# Designing a nanobody against RNA polymerase subunit sigma-70

The target is RNA polymerase subunit sigma-70 from Subtercola, possibly a single domain of it.

Target sequence: MAETLDELEEAVASLRVVTEERERLIRRRDELIRAALKGGATWVQIQGVTGLSPRGLSLAIKRLPEE

Starting nanobody, numbered sequentially along the chain: QVQLQESGGGLVQAGGSLRLSCAASGTSLVINNMGWYRQAPGKEREFVATIDDDGLTLYADSVKGRFTISRDNAKNTVYLQMNSLKPEDTAVYYCAVEATRNRGSTRLSQYWGQGTQVTVSS

Folding the sequences together gives this model.
């Protein structure tokens, strides 16, 4: 019982670390999408690199703070 | 077959205004993003502004506050209101449209207009 709870706590901690890193990488990706668009890339080009749907592209751009 | 019809370019004095239009036509077209790019002589094409199907806009820093992009979804038309024009805005302005060909498709295709000349004299 106690060892299983320790293992569960370890798994949850590991998931938290990976989740935080994923969120950081998504923010970086979204910053790069905006920079690429301002540098003249098109949505077709961004889709080719990222695999995002048109809705996914719209949401990625929308999540960034307005400049 | 997708066709883009641009209009509204011309010669204007510095400080003046112009309104560009670009109408898109074609069968089964789902337009996700529309925008404007420009190319001055001897320079690379540069981003000006885009607007998506929900009205989310993005502007180049050089035009923000002076240019306004808008779209009329019923007419599949994008507009660029260009105020406080400067000689540095002189370029050929190209309309671009990014669209899926079918409902349910997520694969974007891009389409470009022929360009319309904007000349701003000092």
């Amino acid at each position: 019982m106690a060892e299983t709870l320790d293992e569960l706590e370890e798994a949850v901690a590991s998931l938290r670390v990976v989740t935080e890193e994923r969120e950081r990488l998504i923010r970086r990706r979204d910053e790069l999408i905006r920079a690429a668009l301002k540098g003249g890339a098109t949505w077709v080009q961004i889709q080719g690199v990222t695999g995002l749907s048109p809705r996914g592209l719209s949401l990625a751009i929308k999540r960034l703070p307005e400049e | 077959q997708v066709q883009l019809q641009e209009s509204g370019g011309g010669l204007v004095q510095a400080g003046g205004s112009l309104r560009l239009s670009c109408a898109a036509s074609g069968t089964s077209l789902v337009i996700n993003n529309m925008g404007w790019y420009r190319q001055a002589p001897g320079k690379e094409r540069e981003f000006v502004a885009t607007i998506d199907d929900d009205g989310l806009t993005l502007y180049a820093d050089s035009v923000k506050g002076r240019f306004t992009i808008s779209r009329d979804n019923a007419k599949n038309t994008v507009y660029l209101q260009m105020n406080s024009l400067k000689p540095e805005d002189t370029a050929v302005y190209y309309c671009a449209v990014e669209a899926t060909r079918n409902r349910g498709s997520t694969r974007l295709s891009q389409y470009w207009g022929q360009g319309t000349q904007v000349t701003v004299s000092s």

None of these binders has been made or tested, so every structure and binding effect here is a computed prediction.

## CDR3 and CDR1 beside the target's T42, W43 and V44

Round 1 swaps S to V at position 109, in CDR3, and this appears to compromise predicted binding severely. The binder's S109 only grazes the target's V44, yet with valine the model finds no reliable pose. So little contact cannot explain the loss, though a branched side chain may disturb the loop's shape. The starting design stays.

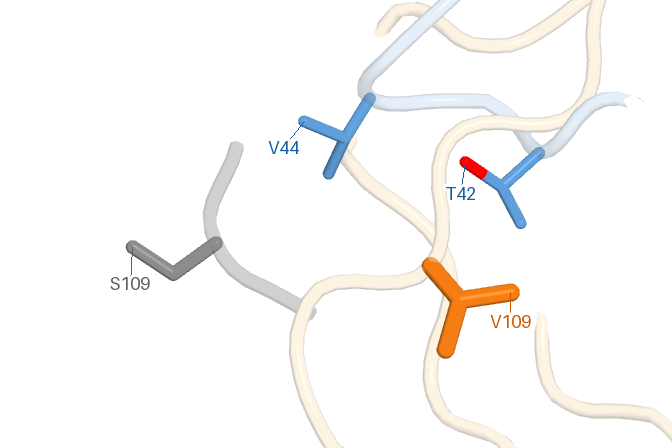
S to V at position 109, overlaid on the earlier pose near the target's T42 and V44, with the old side chain gray, the new one orange and target residues blue. In every panel, a dashed line is a polar contact in that particular model; the text follows the consensus of the predictions, so the two can differ.

Round 2 swaps E to K at position 98, also in CDR3, and predicted affinity falls sharply. The binder's E98 lies against the target's T42, W43 and V44 and hydrogen bonds to the backbone of the last two. A carboxylate can accept bonds from backbone NH groups, whereas lysine's amine cannot, which probably explains why no convincing complex forms. E98 stays.

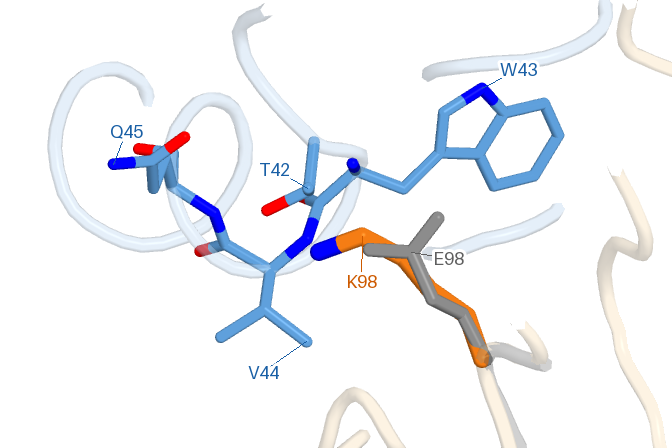
E to K at position 98, overlaid on the earlier pose beside the target's T42, W43, V44 and Q45.

Given N to W at position 33 in round 3, the model expects greatly diminished binding. The binder's N33, in CDR1, rests on the target's W43. The tryptophan variant has no dependable pose, perhaps because its double ring is too large for the space. The swap is dropped.

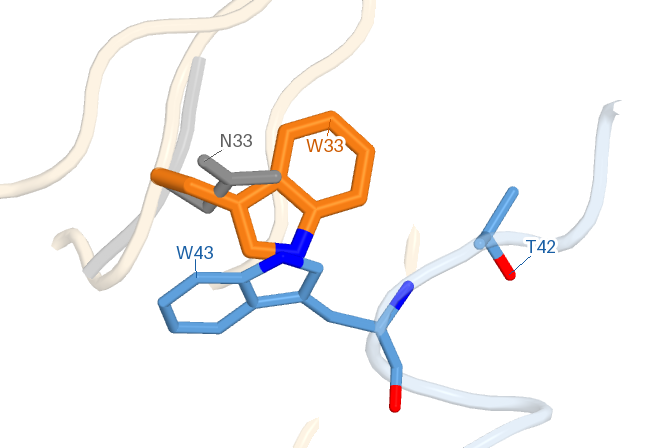
N to W at position 33, overlaid on the earlier pose next to the target's T42 and W43.

Round 4 pairs R to L at position 107 with Q to E at position 110, and these CDR3 swaps appear to boost predicted binding. Binder residue 107 only brushes the target's Q47, before and after. E110 keeps the glutamine's contact with the target's V44 and adds a hydrogen bond to T42, whose hydroxyl suits a carboxylate. Elsewhere, the binder's K64 loses its bond to the target's E67 backbone, and the binder's E98 slips off V44. The new bond is a plausible cause, but the pair shares the credit. This becomes the best design so far.

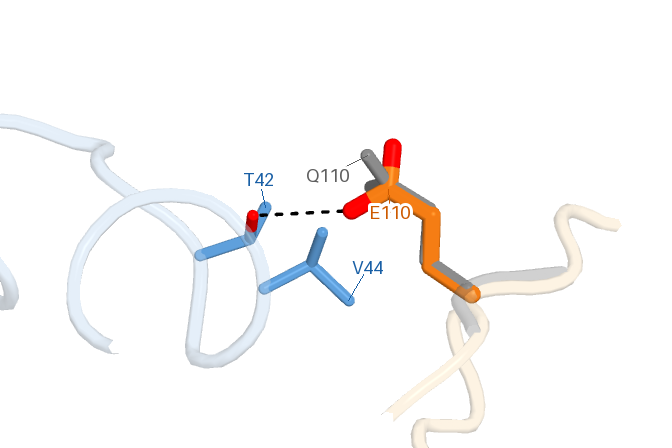
Q to E at position 110, with the target's T42 and V44.

## CDR2 and its neighbors around the target's W43 and S58

Round 5 combines N to Y at position 33 with D to V at position 52, and predicted affinity is heavily compromised. Both original residues touch the target's W43, and the binder's D52, in CDR2, also hydrogen bonds to the target's S58. Valine cannot make that bond, and tyrosine adds bulk nearby. Either could account for the lack of a reliable pose, and neither is kept.

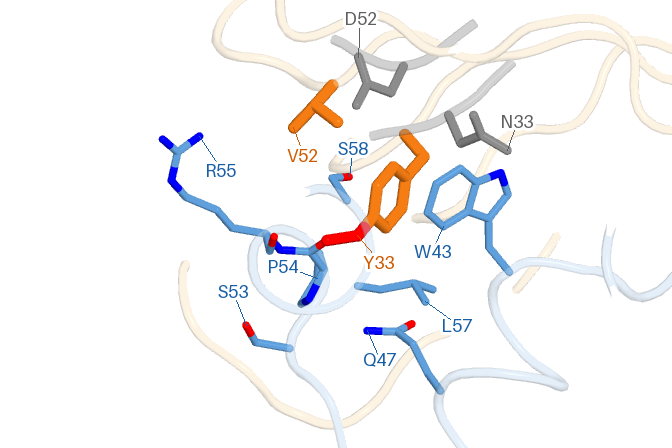
N to Y at position 33 and D to V at position 52, among target residues including W43, P54, R55 and S58.

With N to F at position 33 and D to A at position 54, round 6 gives far weaker expected binding. Beforehand, the binder's N33 rests on the target's W43, while the binder's D54 barely reaches the target's S58. The model cannot place the variant with confidence, so the damage cannot be assigned to either swap. Both are dropped.

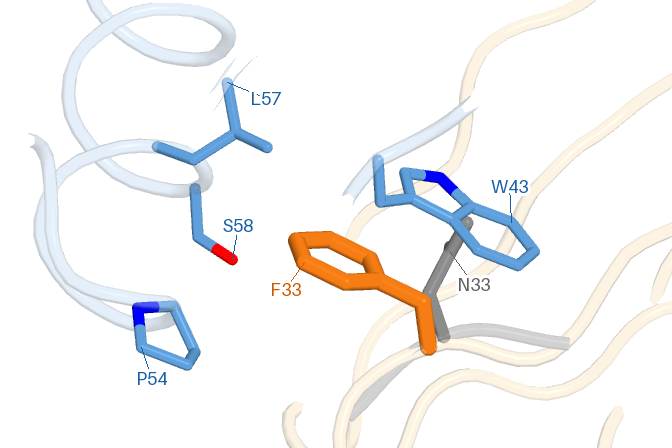
N to F at position 33, with the target's W43, P54, L57 and S58.

Round 7 swaps D to S at position 52 alone, which appears to strengthen predicted binding. Serine gives up the aspartate's contact with the target's W43 and its bond to S58, which it now only skims. However, the binder's T50 gains packing and a hydrogen bond with W43, and the binder's F47 reaches the target's L37. The binder's N32 and E98 lose some contacts. A smaller, uncharged side chain seems to let the surfaces settle differently, and this becomes the best design so far.

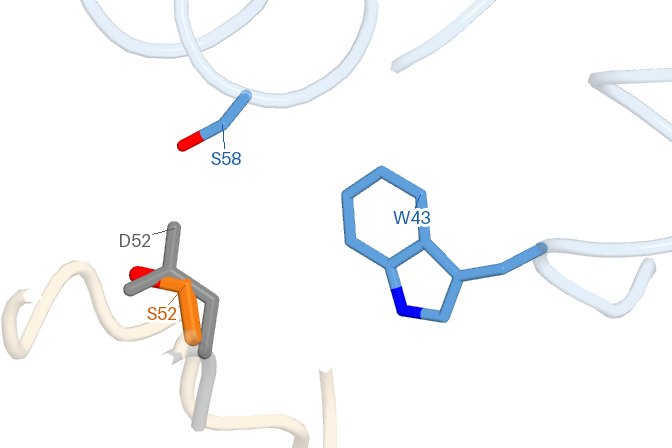
D to S at position 52, with the target's W43 and S58.

Round 8 swaps D to N at position 54 and E to N at position 110, and predicted affinity drops steeply. The binder's D54 lightly touches the target's S58 and K62, while E110 bonds to the target's T42 and lies against T42 and V44. The variant has no trustworthy pose. Lost negative charge or shorter reach at 110 could be responsible, and both acids stay.

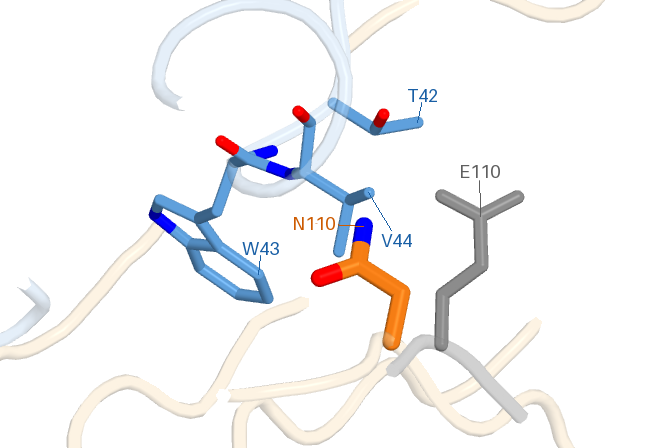
E to N at position 110, with the target's T42, W43 and V44.

## CDR3 and CDR1 from the target's P54 to T42

Given T to K at position 106 in round 9, the model expects much poorer binding. The binder's T106, in CDR3, fits against the target's S53 and P54 while its backbone bonds to Q47. No reliable pose survives, suggesting that a long, charged side chain fits this spot badly. T106 stays.

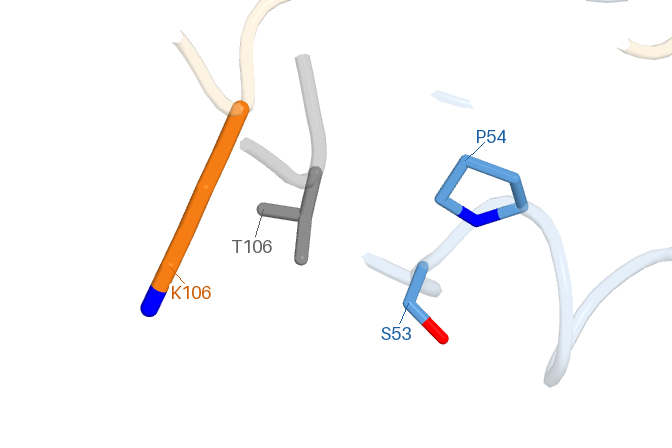
T to K at position 106, overlaid on the earlier pose by the target's S53 and P54.

Round 10 swaps N to K at position 33, which appears to be very damaging to predicted binding. The asparagine's contact with the target's W43 gives way to an uncertain pose. Lysine may be costly to bury here without an acidic partner. The swap is dropped.

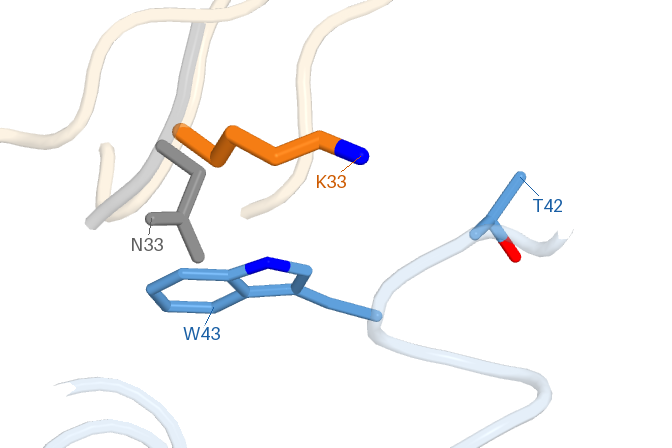
N to K at position 33, with the target's T42 and W43.

Round 11 pairs N to D at position 32 with E to S at position 98, and predicted affinity is compromised. Binder residue 32, in CDR1, withdraws to a faint contact with the target's P54, and residue 98 does likewise with the target's W43. Serine is probably too short, and aspartate may sit poorly against proline's nonpolar ring, but the effects cannot be separated. Neither is kept.

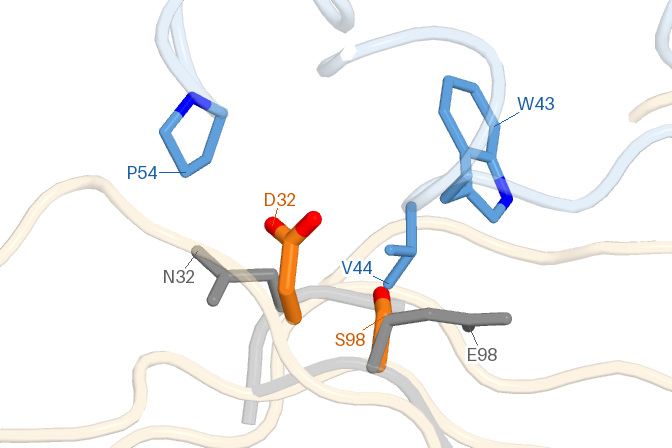
E to S at position 98 and N to D at position 32, with the target's W43, V44 and P54.

With E to S at position 110 in round 12, the model expects diminished binding. Serine loses the hydrogen bond to the target's T42 and scarcely touches T42 or V44. Because this swap comes alone, it shows that glutamate contributes, probably through its reach and its carboxylate. E110 stays.

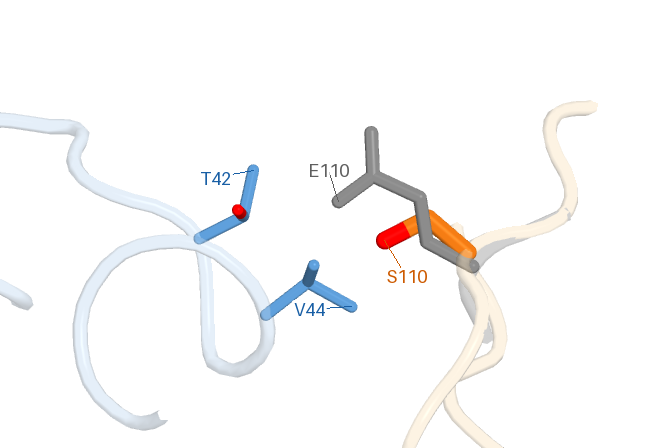
E to S at position 110, with the target's T42 and V44.

Round 13 swaps T to P at position 106, and predicted binding appears to suffer badly. The backbone bond to the target's Q47 remains, but the packing against S53 and P54 disappears. Together with the lysine result, this suggests that threonine's particular fit matters and the backbone bond alone is insufficient. Proline is dropped.

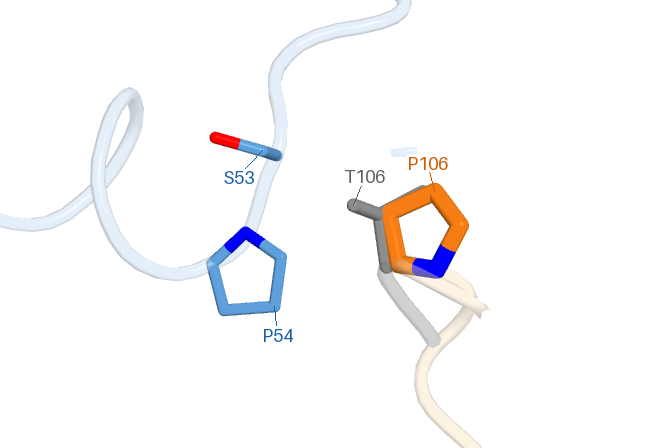
T to P at position 106, with the target's S53 and P54.

## The loops surrounding the target's W43

Round 14 swaps N to F at position 33, this time alone, and predicted affinity improves. Where asparagine touches only the target's W43, phenylalanine spans W43, P54 and S58. The binder's E98 also regains its bonds to the target's W43 and V44 backbone and its packing on V44. A single nonpolar ring seems to fill the space well. The same swap fares badly in round 6, but there it comes with A54 and with D52 still present, and either could explain the difference. This becomes the best design so far.

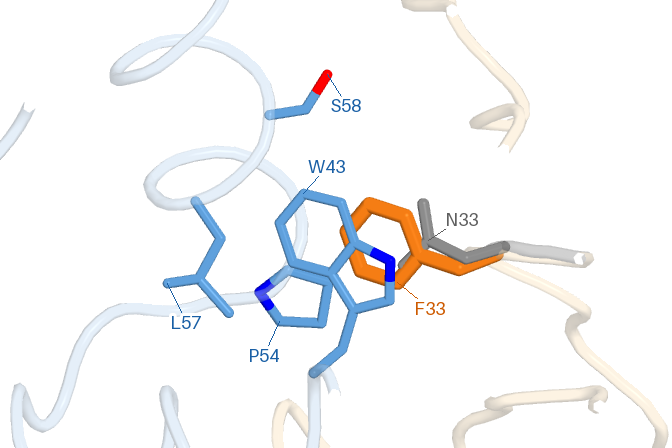
N to F at position 33, shown with the target's W43, P54, L57 and S58.

Given L to E at position 56 in round 15, the model expects binding to be far weaker. The binder's L56, in CDR2, nestles against the target's W43, I61 and K62. Glutamate might seem a good partner for K62, but the variant has no convincing pose, probably because it puts a charge on a largely nonpolar patch. L56 stays.

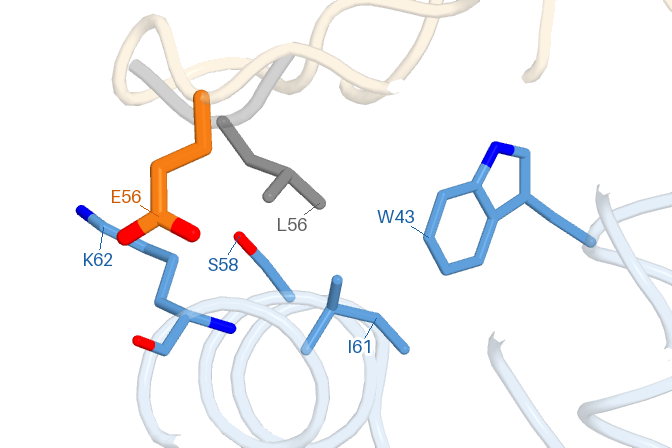
L to E at position 56, overlaid on the earlier pose among the target's W43, S58, I61 and K62.

Round 16 combines D to V at position 54 with E to D at position 98, which appears to compromise predicted binding. The binder's D54 now makes a salt bridge with the target's R55, a hydrogen bond to S58 and a backbone bond to K62, and valine loses all three. The shorter D98 keeps contact with the target's W43 but loses T42, V44 and both bonds to the backbone. Smaller shifts occur elsewhere. Either swap could explain the decline, and both are dropped.

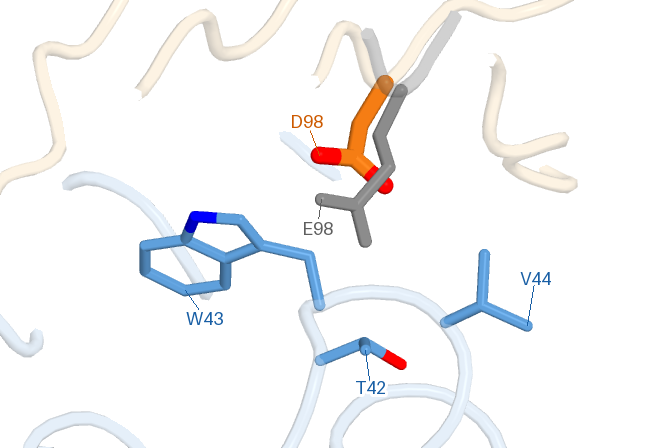
E to D at position 98, with the target's T42, W43 and V44.

Round 17 swaps L to G at position 108, in CDR3, and predicted affinity is greatly reduced. Leucine packs against the target's W43, Q47 and P54 and bonds to Q47 through its backbone, whereas glycine only grazes V44 and Q47. The binder's E98 trades its bonds to the target backbone for one to Q47, and the binder's R103 approaches the like-charged target R55. Removing leucine probably leaves a gap and loosens the loop, so L108 stays.

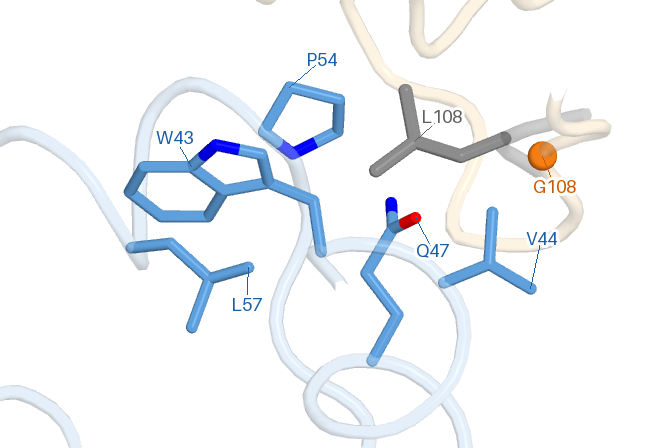
L to G at position 108, with the target's W43, V44, Q47, P54 and L57.

With Y to F at position 59 in round 18, the model expects weaker binding. This CDR2 residue barely meets the target's K38 in either form, so the contacts do not explain the result. Y59 stays.

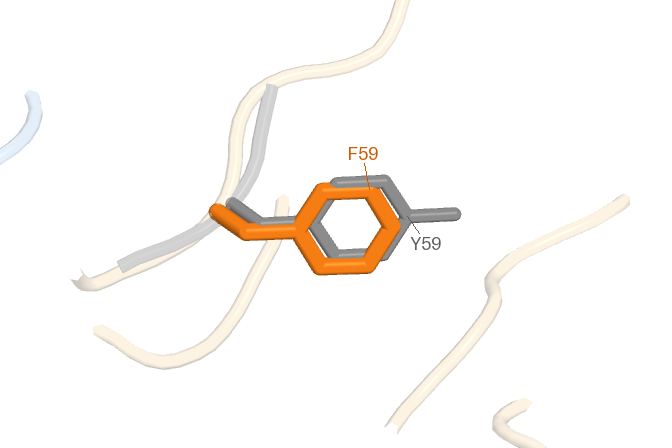
Y to F at position 59, with no target residue close enough to be drawn.

## The complex as a whole

The best design overall comes from round 14 and is predicted, with a confident pose, to bind far better than the start. It carries N to F at position 33, D to S at position 52, R to L at position 107 and Q to E at position 110.

Final sequence: QVQLQESGGGLVQAGGSLRLSCAASGTSLVINFMGWYRQAPGKEREFVATISDDGLTLYADSVKGRFTISRDNAKNTVYLQMNSLKPEDTAVYYCAVEATRNRGSTLLSEYWGQGTQVTVSS

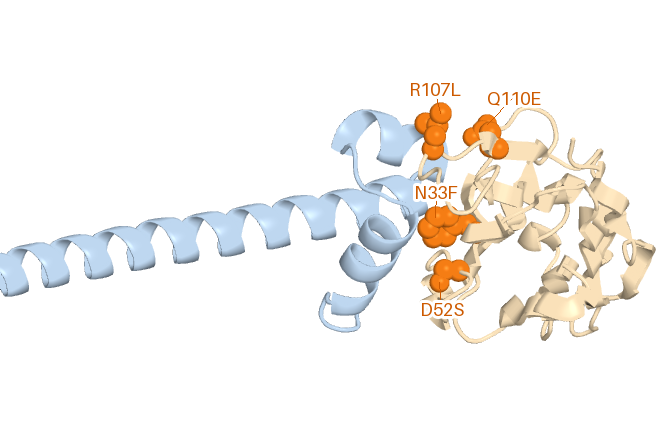
The whole final complex, with the target pale blue, the binder pale orange and side chains that differ from the start as orange spheres.

## What this target wants from a binder

The predictions favor a nonpolar surround for the target's W43, supplied by the binder's F33, L56 and L108. F33 and L108 also cover the target's P54, where the binder's compact T106 adds a close fit. At binder position 52 they favor a small polar serine, which in the final complex bonds to the target's S58 while the binder's T50 bonds to W43.

Around that center, they favor well-placed acids. The binder's E98 reaches the backbone of the target's W43 and V44, and E110 reaches T42. The binder's D54 pairs with the target's R55, although no round tests it alone. The binder's F47, L58 and D61 meet the target's K38, but these positions are never varied.

The predictions disfavor lysine at binder positions 33, 98 and 106, tryptophan at 33 in the starting design, an acid at 56, proline at 106 and shortened side chains at 108 and 110. They also favor retaining S109 and Y59, even though both hardly touch the target. Finally, position 33 shows that a swap that fares poorly in one combination can be worth trying again alone.